# Mutating a nanobody against an Acetobacteraceae peroxiredoxin

Target, a peroxiredoxin from Acetobacteraceae: MEKHLFLSLSDDSWQRAHYAFVVAAGALSIGRSVTLFAGGQSVKALAKDWSGLSGYIPDAELALKKVAGFKELRDAVIDLGGELMACQAGVAMTDLLPEMLEREVSIRGVVTFLEKSQNHQIFSL

Starting nanobody (VHH): DVQLVESGGGLVQPGGSLRLSCAASGRTFSLIVMGWFRQAPGKEREFIGAIGWKRGSTYYALSEKGRFTISRDNSKNTLYLQMNSLRPEDTAVYYCAATVRAGLGIAERYDYWGQGTLVTVSS

Backbone model:
């Protein structure tokens, strides 16, 4: 019954990243493995400080509306064993240092993601 | 290669409180989630809740209405279940479990189990 979910992000949209974490956390909670690959500017969604994302909404504002925060959802993905990959080219493009990423994030090339996702659909958000 | 040992079970009156402990030892670095289940006589094991090993996120069964709280020691080797406002229907054997796989409330996904500790709620 377990089906591995492969997700891809490519732009700096806060909204798309937030929802990708909603989907990832949900999939993990029901027993699906998850790999998320952040390419291009979307690597910023995997940084410890994600405030540089376009359309950024502070978690405090989401809490007032009883909506799950960005950090809360990303922490859940990490806790539930989701795999988070940052594109090496995207990291270079954004001048992020490896220590600026969440500790659990691996820096990989797109070829690694494509190898892992063989025979699976990639859902691009 | 992970061992789990529950403690803290016993007899308690309705409305009372009890805290269960689960000590984890062995190769705990690969764990993803630790959780609590219970099994009343003649019933299937029921998921209570779980805590993530890396960041400490907590997850509770939808049926759970806030009487139980899961926490862990800062050392990450001991898991707690605080049970408040206990009722006779909470009488069960309580199990600590741990997994290296996804699936929070799916007992078959838990690789390591303790022996269980009996909680009896009786007036």
């Amino acid at each position: 019954m377990e089906k591995h979910l492969f997700l891809s992000l490519s732009d700096d949209s806060w909204q798309r990243a937030h929802y990708a974490f909603v989907v990832a956390a949900g999939a993990l909670s029901i027993g699906r493995s998850v790999t998320l690959f952040a390419g291009g500017q979307s690597v910023k969604a995997l940084a410890k400080d994600w405030s540089g994302l376009s359309g950024y909404i502070p978690d405090a504002e989401l809490a007032l509306k009883k909506v799950a925060g960005f950090k809360e959802l990303r922490d859940a993905v990490i806790d539930l064993g989701g795999e988070l990959m940052a594109c090496q080219a995207g990291v270079a493009m954004t001048d992020l240092l490896p220590e600026m990423l969440e500790r659990e994030v691996s820096i990989r090339g797109v070829v690694t993601f494509l190898e892992k996702s063989q025979n699976h659909q990639i859902f691009s958000l | 290669d992970v061992q789990l040992v529950e403690s803290g079970g016993g007899l308690v009156q309705p409305g009372g409180s009890l805290r269960l402990s689960c000590a984890a030892s062995g190769r705990t670095f690969s764990l993803i989630v630790m959780g609590w289940f219970r099994q009343a006589p003649g019933k299937e094991r029921e998921f209570i809740g779980a805590i993530g090993w890396k960041r400490g996120s907590t997850y509770y069964a939808l049926s759970e209405k806030g009487r139980f709280t899961i926490s862990r020691d800062n050392s990450k080797n001991t898991l707690y279940l605080q049970m408040n406002s206990l009722r006779p229907e909470d009488t069960a054997v309580y199990y600590c479990a741990a997994t290296v796989r996804a699936g929070l409330g799916i007992a078959e996904r838990y690789d390591y189990w303790g022996q269980g500790t009996l909680v009896t709620v009786s007036s």

All structures and binding effects described here were computed, not measured. Residues are numbered sequentially along each chain, without an antibody numbering scheme.

The site comprised two main target patches. One was largely acidic: Asp75, Ile78, Asp79 and Leu80 on a helix, with Glu102 and Glu104 in a loop. Here the binder's CDR2 hydrogen-bonded to Asp79, its Arg55 formed salt bridges with Asp75 and both glutamates, and its Ile32 and Tyr59 rested on Leu80. The other patch, target Leu28 to Gly31, lay at a helix end and met CDR3, whose Arg109 also paired with target Glu2. The starting design served as the first baseline.

## Round 1: Ala102 to Pro

Changing binder Ala102 to Pro gave a better predicted binder. In CDR3, alanine had rested only on target Gly31, whereas proline also reached Leu28 and Arg32. The ring probably covered more of this surface and may have stiffened the loop. This variant became the baseline.

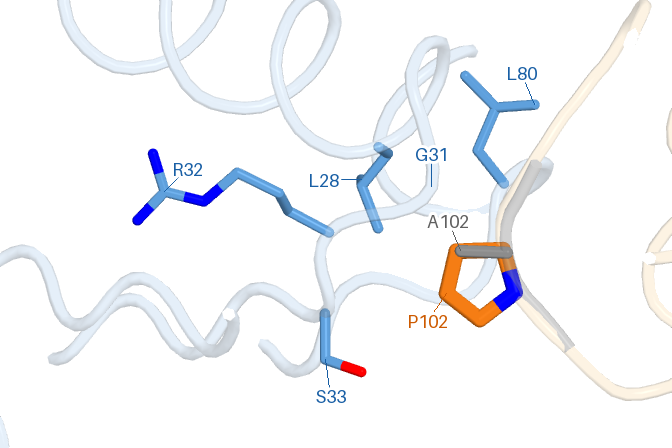
Ala102 to Pro near target Leu28, Gly31 and Arg32, with the old side chain gray, the new one orange and target residues blue. These views use one predicted model apiece and draw its polar contacts as dashes; a bond that most other predictions lack is treated as absent in the text.

## Round 2: Ile106 to Leu and Arg109 to Lys

With binder Ile106 changed to Leu and Arg109 to Lys, predicted affinity stayed about level. Leucine only grazed target Ile30, against which isoleucine had packed. In the baseline, Arg109 lay on target Gly31 and hydrogen-bonded to its backbone; lysine instead formed a salt bridge with target Glu2. The gain and losses may have cancelled, and the baseline was kept.

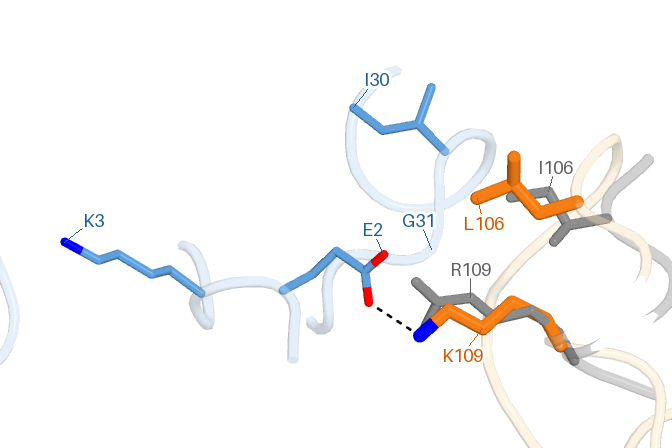
Ile106 to Leu and Arg109 to Lys beside target Glu2, Ile30 and Gly31.

## Round 3: Gly52 to Arg

Predicted affinity fell sharply when binder Gly52 was mutated to Arg. This CDR2 glycine had just brushed target Asp79, and the variant could not be placed reliably on the target. Although a positive charge might seem suited to an acidic patch, there was probably too little room for arginine. The mutation was dropped.

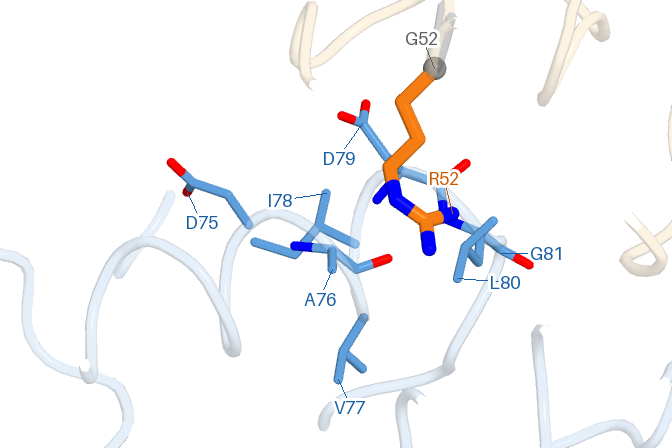
Gly52 to Arg, overlaid on the baseline pose, with target Asp75 through Gly81.

## Round 4: Leu31 to Val, Trp53 to Leu, Arg109 to Lys and Asp111 to Gly

The binder carrying Leu31 to Val, Trp53 to Leu, Arg109 to Lys and Asp111 to Gly was predicted to bind far more tightly. Binder positions 31 and 111 had no persistent target contact before or after, and position 53 stayed at the fringe of target Asp79. Lys109 again traded arginine's contacts with target Gly31 for a salt bridge to Glu2, while binder Ile32 lost its packing on target Gly81.

These contacts did not explain so large a gain, and no single mutation could be credited. All four entered the baseline.

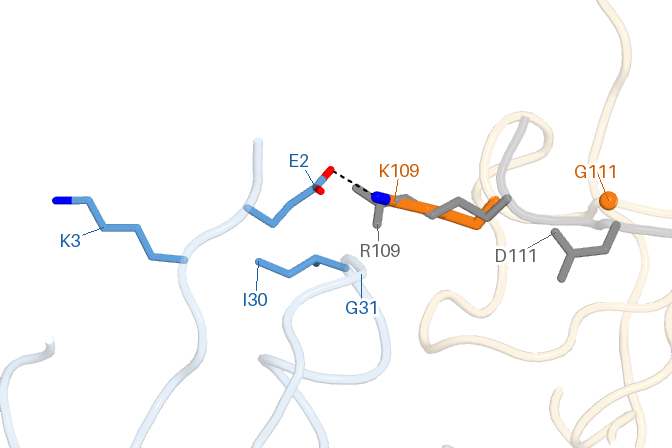
Arg109 to Lys and Asp111 to Gly, shown with target Glu2, Ile30 and Gly31.

## Round 5: Ser30 to Gly and Ile106 to Leu

Mutating binder Ser30 to Gly and Ile106 to Leu was computed to be unfavorable. Binder position 30 made no lasting target contact in either form, and leucine packed on target Ile30 as isoleucine had. The contacts left the cause unclear, though a looser CDR1 or a subtly poorer leucine fit was possible. Neither mutation was kept.

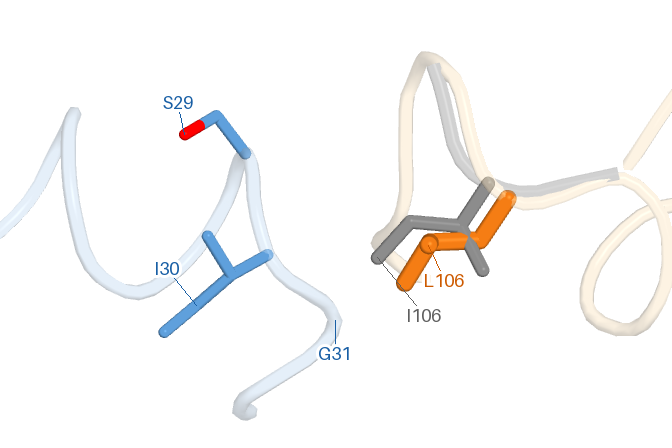
Ile106 to Leu next to target Ser29, Ile30 and Gly31.

## Round 6: Gly103 to Asn

Binder Gly103 to Asn produced a poorer predicted binder. The main-chain hydrogen bond to target Leu28 survived, and binder Lys109 even gained one to the backbone of target Ile30, so lost contacts were not the explanation. The loop may have needed a backbone conformation that glycine adopts more easily. Gly103 stayed.

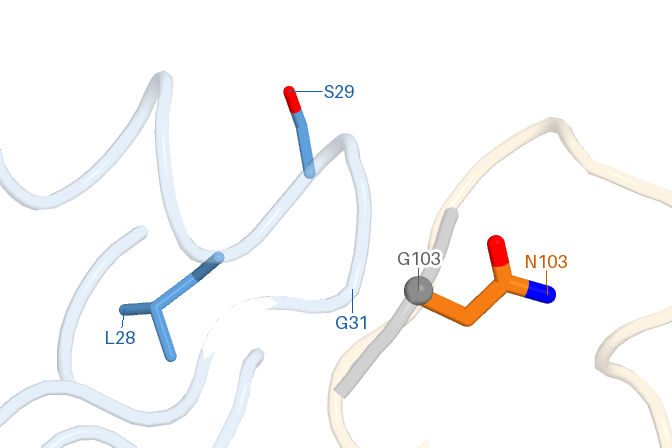
Gly103 to Asn with target Leu28, Ser29 and Gly31.

## Round 7: Pro102 to Tyr and Leu104 to Ile

Together, binder Pro102 to Tyr and Leu104 to Ile lowered predicted affinity greatly. Tyrosine gave up target Arg32 but reached Ser33, Leu80 and Gly81, hydrogen-bonding to the Gly81 backbone. Ile104 still touched target Leu80 but lacked leucine's packing and main-chain hydrogen bond with target Ser29. Binder Ile32 also came off Leu80.

The bulky ring may have displaced its neighbors, or the β-branched isoleucine may have distorted the loop. The pair was discarded.

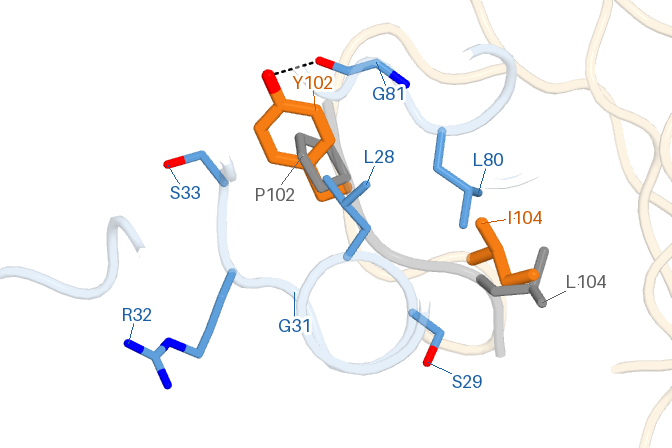
Pro102 to Tyr and Leu104 to Ile among target Leu28, Ser29, Arg32, Leu80 and Gly81.

## Round 8: Phe29 to Ser and Val33 to Leu

Predicted affinity rose with binder Phe29 to Ser and Val33 to Leu, both in CDR1. Valine had only skimmed target Asp79 and Leu80, while the longer leucine packed against Leu80. Binder position 29 had no stable target contact either way, and binder Ser57 lost a hydrogen bond to Asp79 but kept its backbone one.

Better hydrophobic cover of Leu80 was a plausible cause, although neither mutation was tested alone. Both joined the baseline.

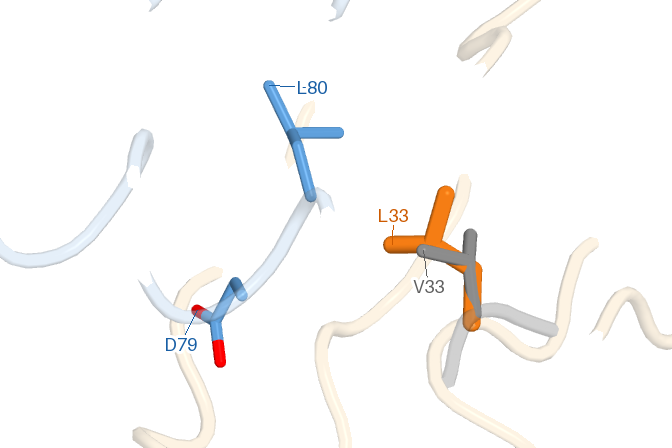
Val33 to Leu beside target Asp79 and Leu80.

## Round 9: Leu33 to Pro and Gly52 to Asp

Changing binder Leu33 to Pro and Gly52 to Asp made a far poorer predicted binder. Leu33 had packed on target Leu80 and Gly52 had lain near Asp79, but the variant had no dependable bound arrangement to compare. Proline may have disturbed the backbone, and aspartate may have crowded and repelled Asp79. The baseline stood.

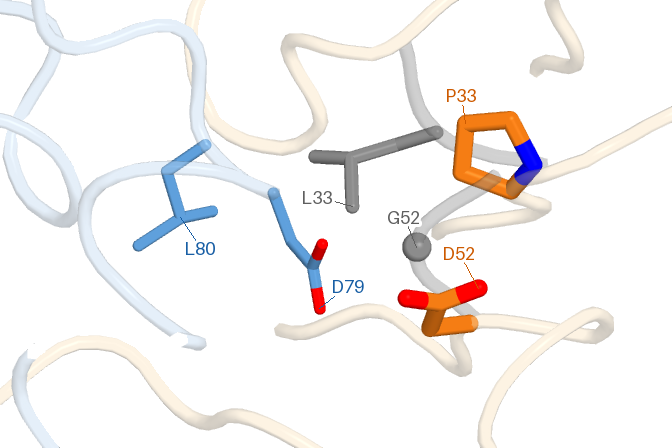
Leu33 to Pro and Gly52 to Asp with target Asp79 and Leu80.

## Round 10: Ser57 to Asn and Thr99 to Ser

Binder Ser57 to Asn with Thr99 to Ser was computed to be roughly neutral. Asparagine kept the backbone hydrogen bond to target Asp79 and added one through its side chain, while position 99 remained without a steady target partner. The new bond may have done little more than replace bonds to water. Neither mutation was carried forward.

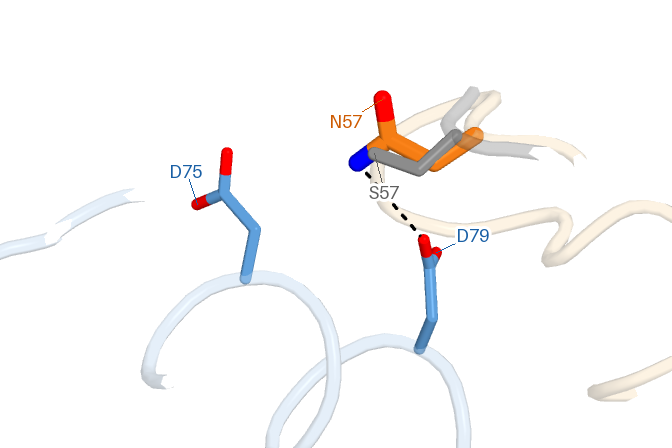
Ser57 to Asn near target Asp75 and Asp79.

## Round 11: Tyr59 to Lys

With Tyr59 mutated to Lys, the binder was predicted to bind far more weakly. In this baseline, tyrosine lay against target Ala76 and Asp79 and hydrogen-bonded to Asp79. The variant's position on the target was uncertain. A flexible positive side chain apparently could not replace the ring and hydroxyl, even beside acidic residues. Tyr59 was retained.

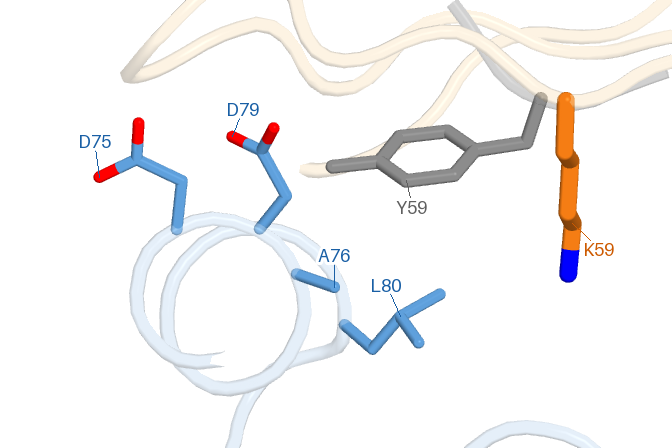
Tyr59 to Lys, superimposed on the baseline pose, with target Ala76, Asp79 and Leu80.

## Round 12: Leu33 to His, Gly52 to Arg, Arg55 to Tyr and Tyr59 to Val

The binder mutations Leu33 to His, Gly52 to Arg, Arg55 to Tyr and Tyr59 to Val were computed to be strongly unfavorable. No trustworthy complex emerged. Arg55 had bridged to target Asp75, Glu102 and Glu104, despite the target's nearby positive Lys71 and Arg103, and tyrosine lacked the charge to do so. The side chains at 33 and 59 that had packed on the target helix were also replaced.

Gly52 to Arg alone had already caused a large predicted loss, so the other mutations could not be judged individually. None was kept.

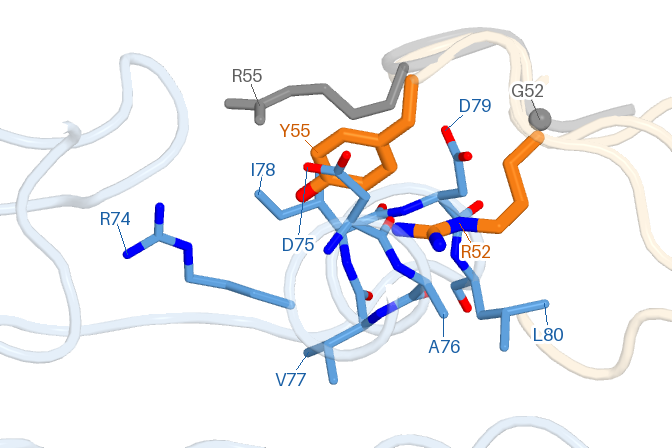
Arg55 to Tyr and Gly52 to Arg, laid onto the baseline pose, with target Arg74 through Leu80.

## Round 13: Ser57 to Lys and Leu104 to Val

Predicted affinity dropped steeply after binder Ser57 to Lys and Leu104 to Val. Lysine kept the backbone bond to target Asp79 and added packing on Asp75, and valine preserved leucine's contacts with target Ser29 and Leu80. Binder Tyr59, however, lost its hold on target Ala76 and Asp79, hydrogen bond included, and settled on Leu80. Binder Ile32 regained target Gly81.

Lysine may have pushed Tyr59 aside, though the smaller valine could also have contributed. The baseline was unchanged.

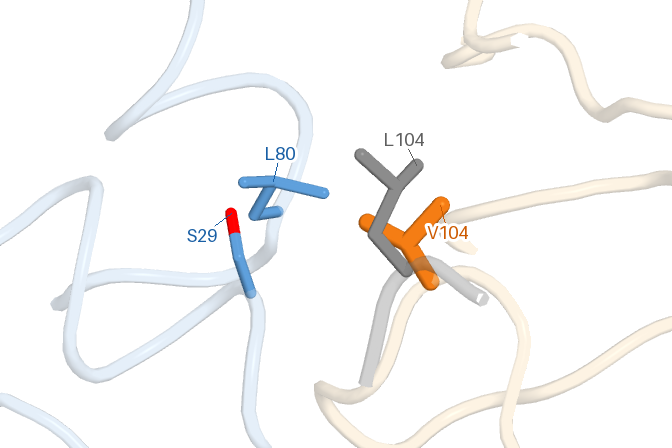
Leu104 to Val with target Ser29 and Leu80.

## Round 14: Gly56 to Pro and Pro102 to Ala

Combining binder Gly56 to Pro with Pro102 to Ala weakened predicted binding. Position 56 remained in only glancing contact with target Asp79. Alanine at 102 kept target Leu28 and Gly31 but lost Arg32, consistent with proline's advantage in round 1. A separate cost from Pro56 could not be excluded, and the variant was set aside.

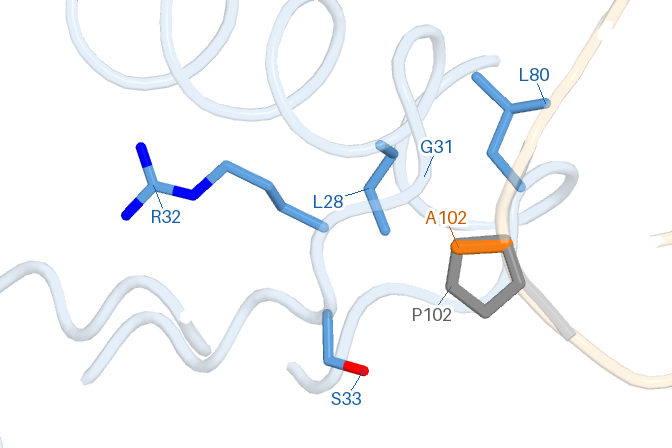
Pro102 to Ala near target Leu28, Gly31 and Arg32.

## Round 15: Leu33 to Ile, Gly52 to Tyr, Arg55 to Gln and Gly56 to Leu

Binder Leu33 to Ile, Gly52 to Tyr, Arg55 to Gln and Gly56 to Leu yielded a much poorer predicted binder. Its placement was too uncertain to assign contacts. Both glycines had bordered target Asp79, where large side chains might clash. Glutamine lacked the charge for Arg55's salt bridges, and isoleucine reshaped the side chain that had met target Leu80. The effects could not be separated, and all four mutations were dropped.

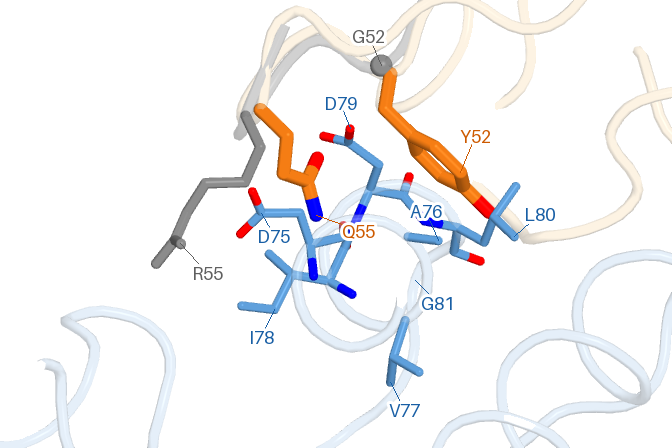
Arg55 to Gln and Gly52 to Tyr, overlaid on the baseline pose, with target Asp75 through Gly81.

## The resulting design

The best design was the baseline from round 8, predicted to bind far more tightly than the start, with a confidently modelled interface. It carried Phe29 to Ser, Leu31 to Val, Val33 to Leu, Trp53 to Leu, Ala102 to Pro, Arg109 to Lys and Asp111 to Gly.

Final sequence: DVQLVESGGGLVQPGGSLRLSCAASGRTSSVILMGWFRQAPGKEREFIGAIGLKRGSTYYALSEKGRFTISRDNSKNTLYLQMNSLRPEDTAVYYCAATVRPGLGIAEKYGYWGQGTLVTVSS

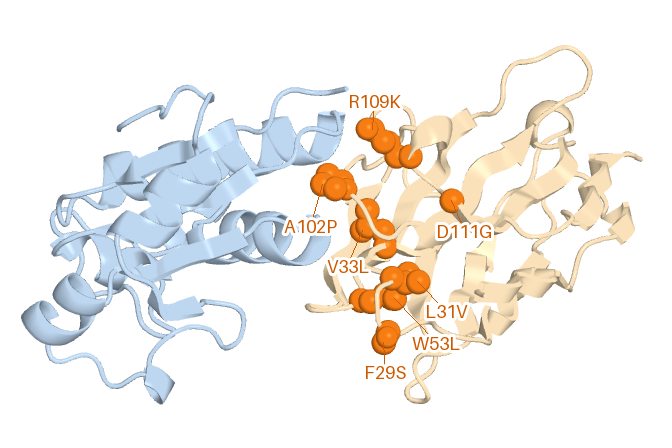
The whole final complex, with the target pale blue, the binder pale orange and side chains that differ from the start as orange spheres.

## What the predictions favored against this target

At the acidic helix, the predictions favored a CDR2 that held target Asp79 through backbone hydrogen bonds at binder Lys54, Arg55 and Ser57. Arg55 supplied a long positive side chain for target Asp75, Glu102 and Glu104, although it was never mutated alone. Binder Tyr59 supplied a ring and hydroxyl against target Ala76 and Asp79. Beside these, the hydrophobic binder residues Ile32, Leu33 and Leu104 covered target Leu80.

At the other patch, the favored CDR3 had a compact proline at 102 and glycine at 103, with main-chain bonds from binder Gly103 and Leu104 to target Leu28 and Ser29. Hydrophobic binder Ile106 met target Ile30, and positive binder Lys109 met target Glu2.

The clearest things to avoid were arginine at binder position 52, lysine at 59 and asparagine at 103, each unfavorable on its own in the predictions. Every other variant replacing Gly52, and both replacing Leu104, also had far lower predicted affinity, though these carried additional mutations. Extra contacts, or extra positive charge near the acidic patch, were not enough to improve predicted binding; fit appeared to matter more.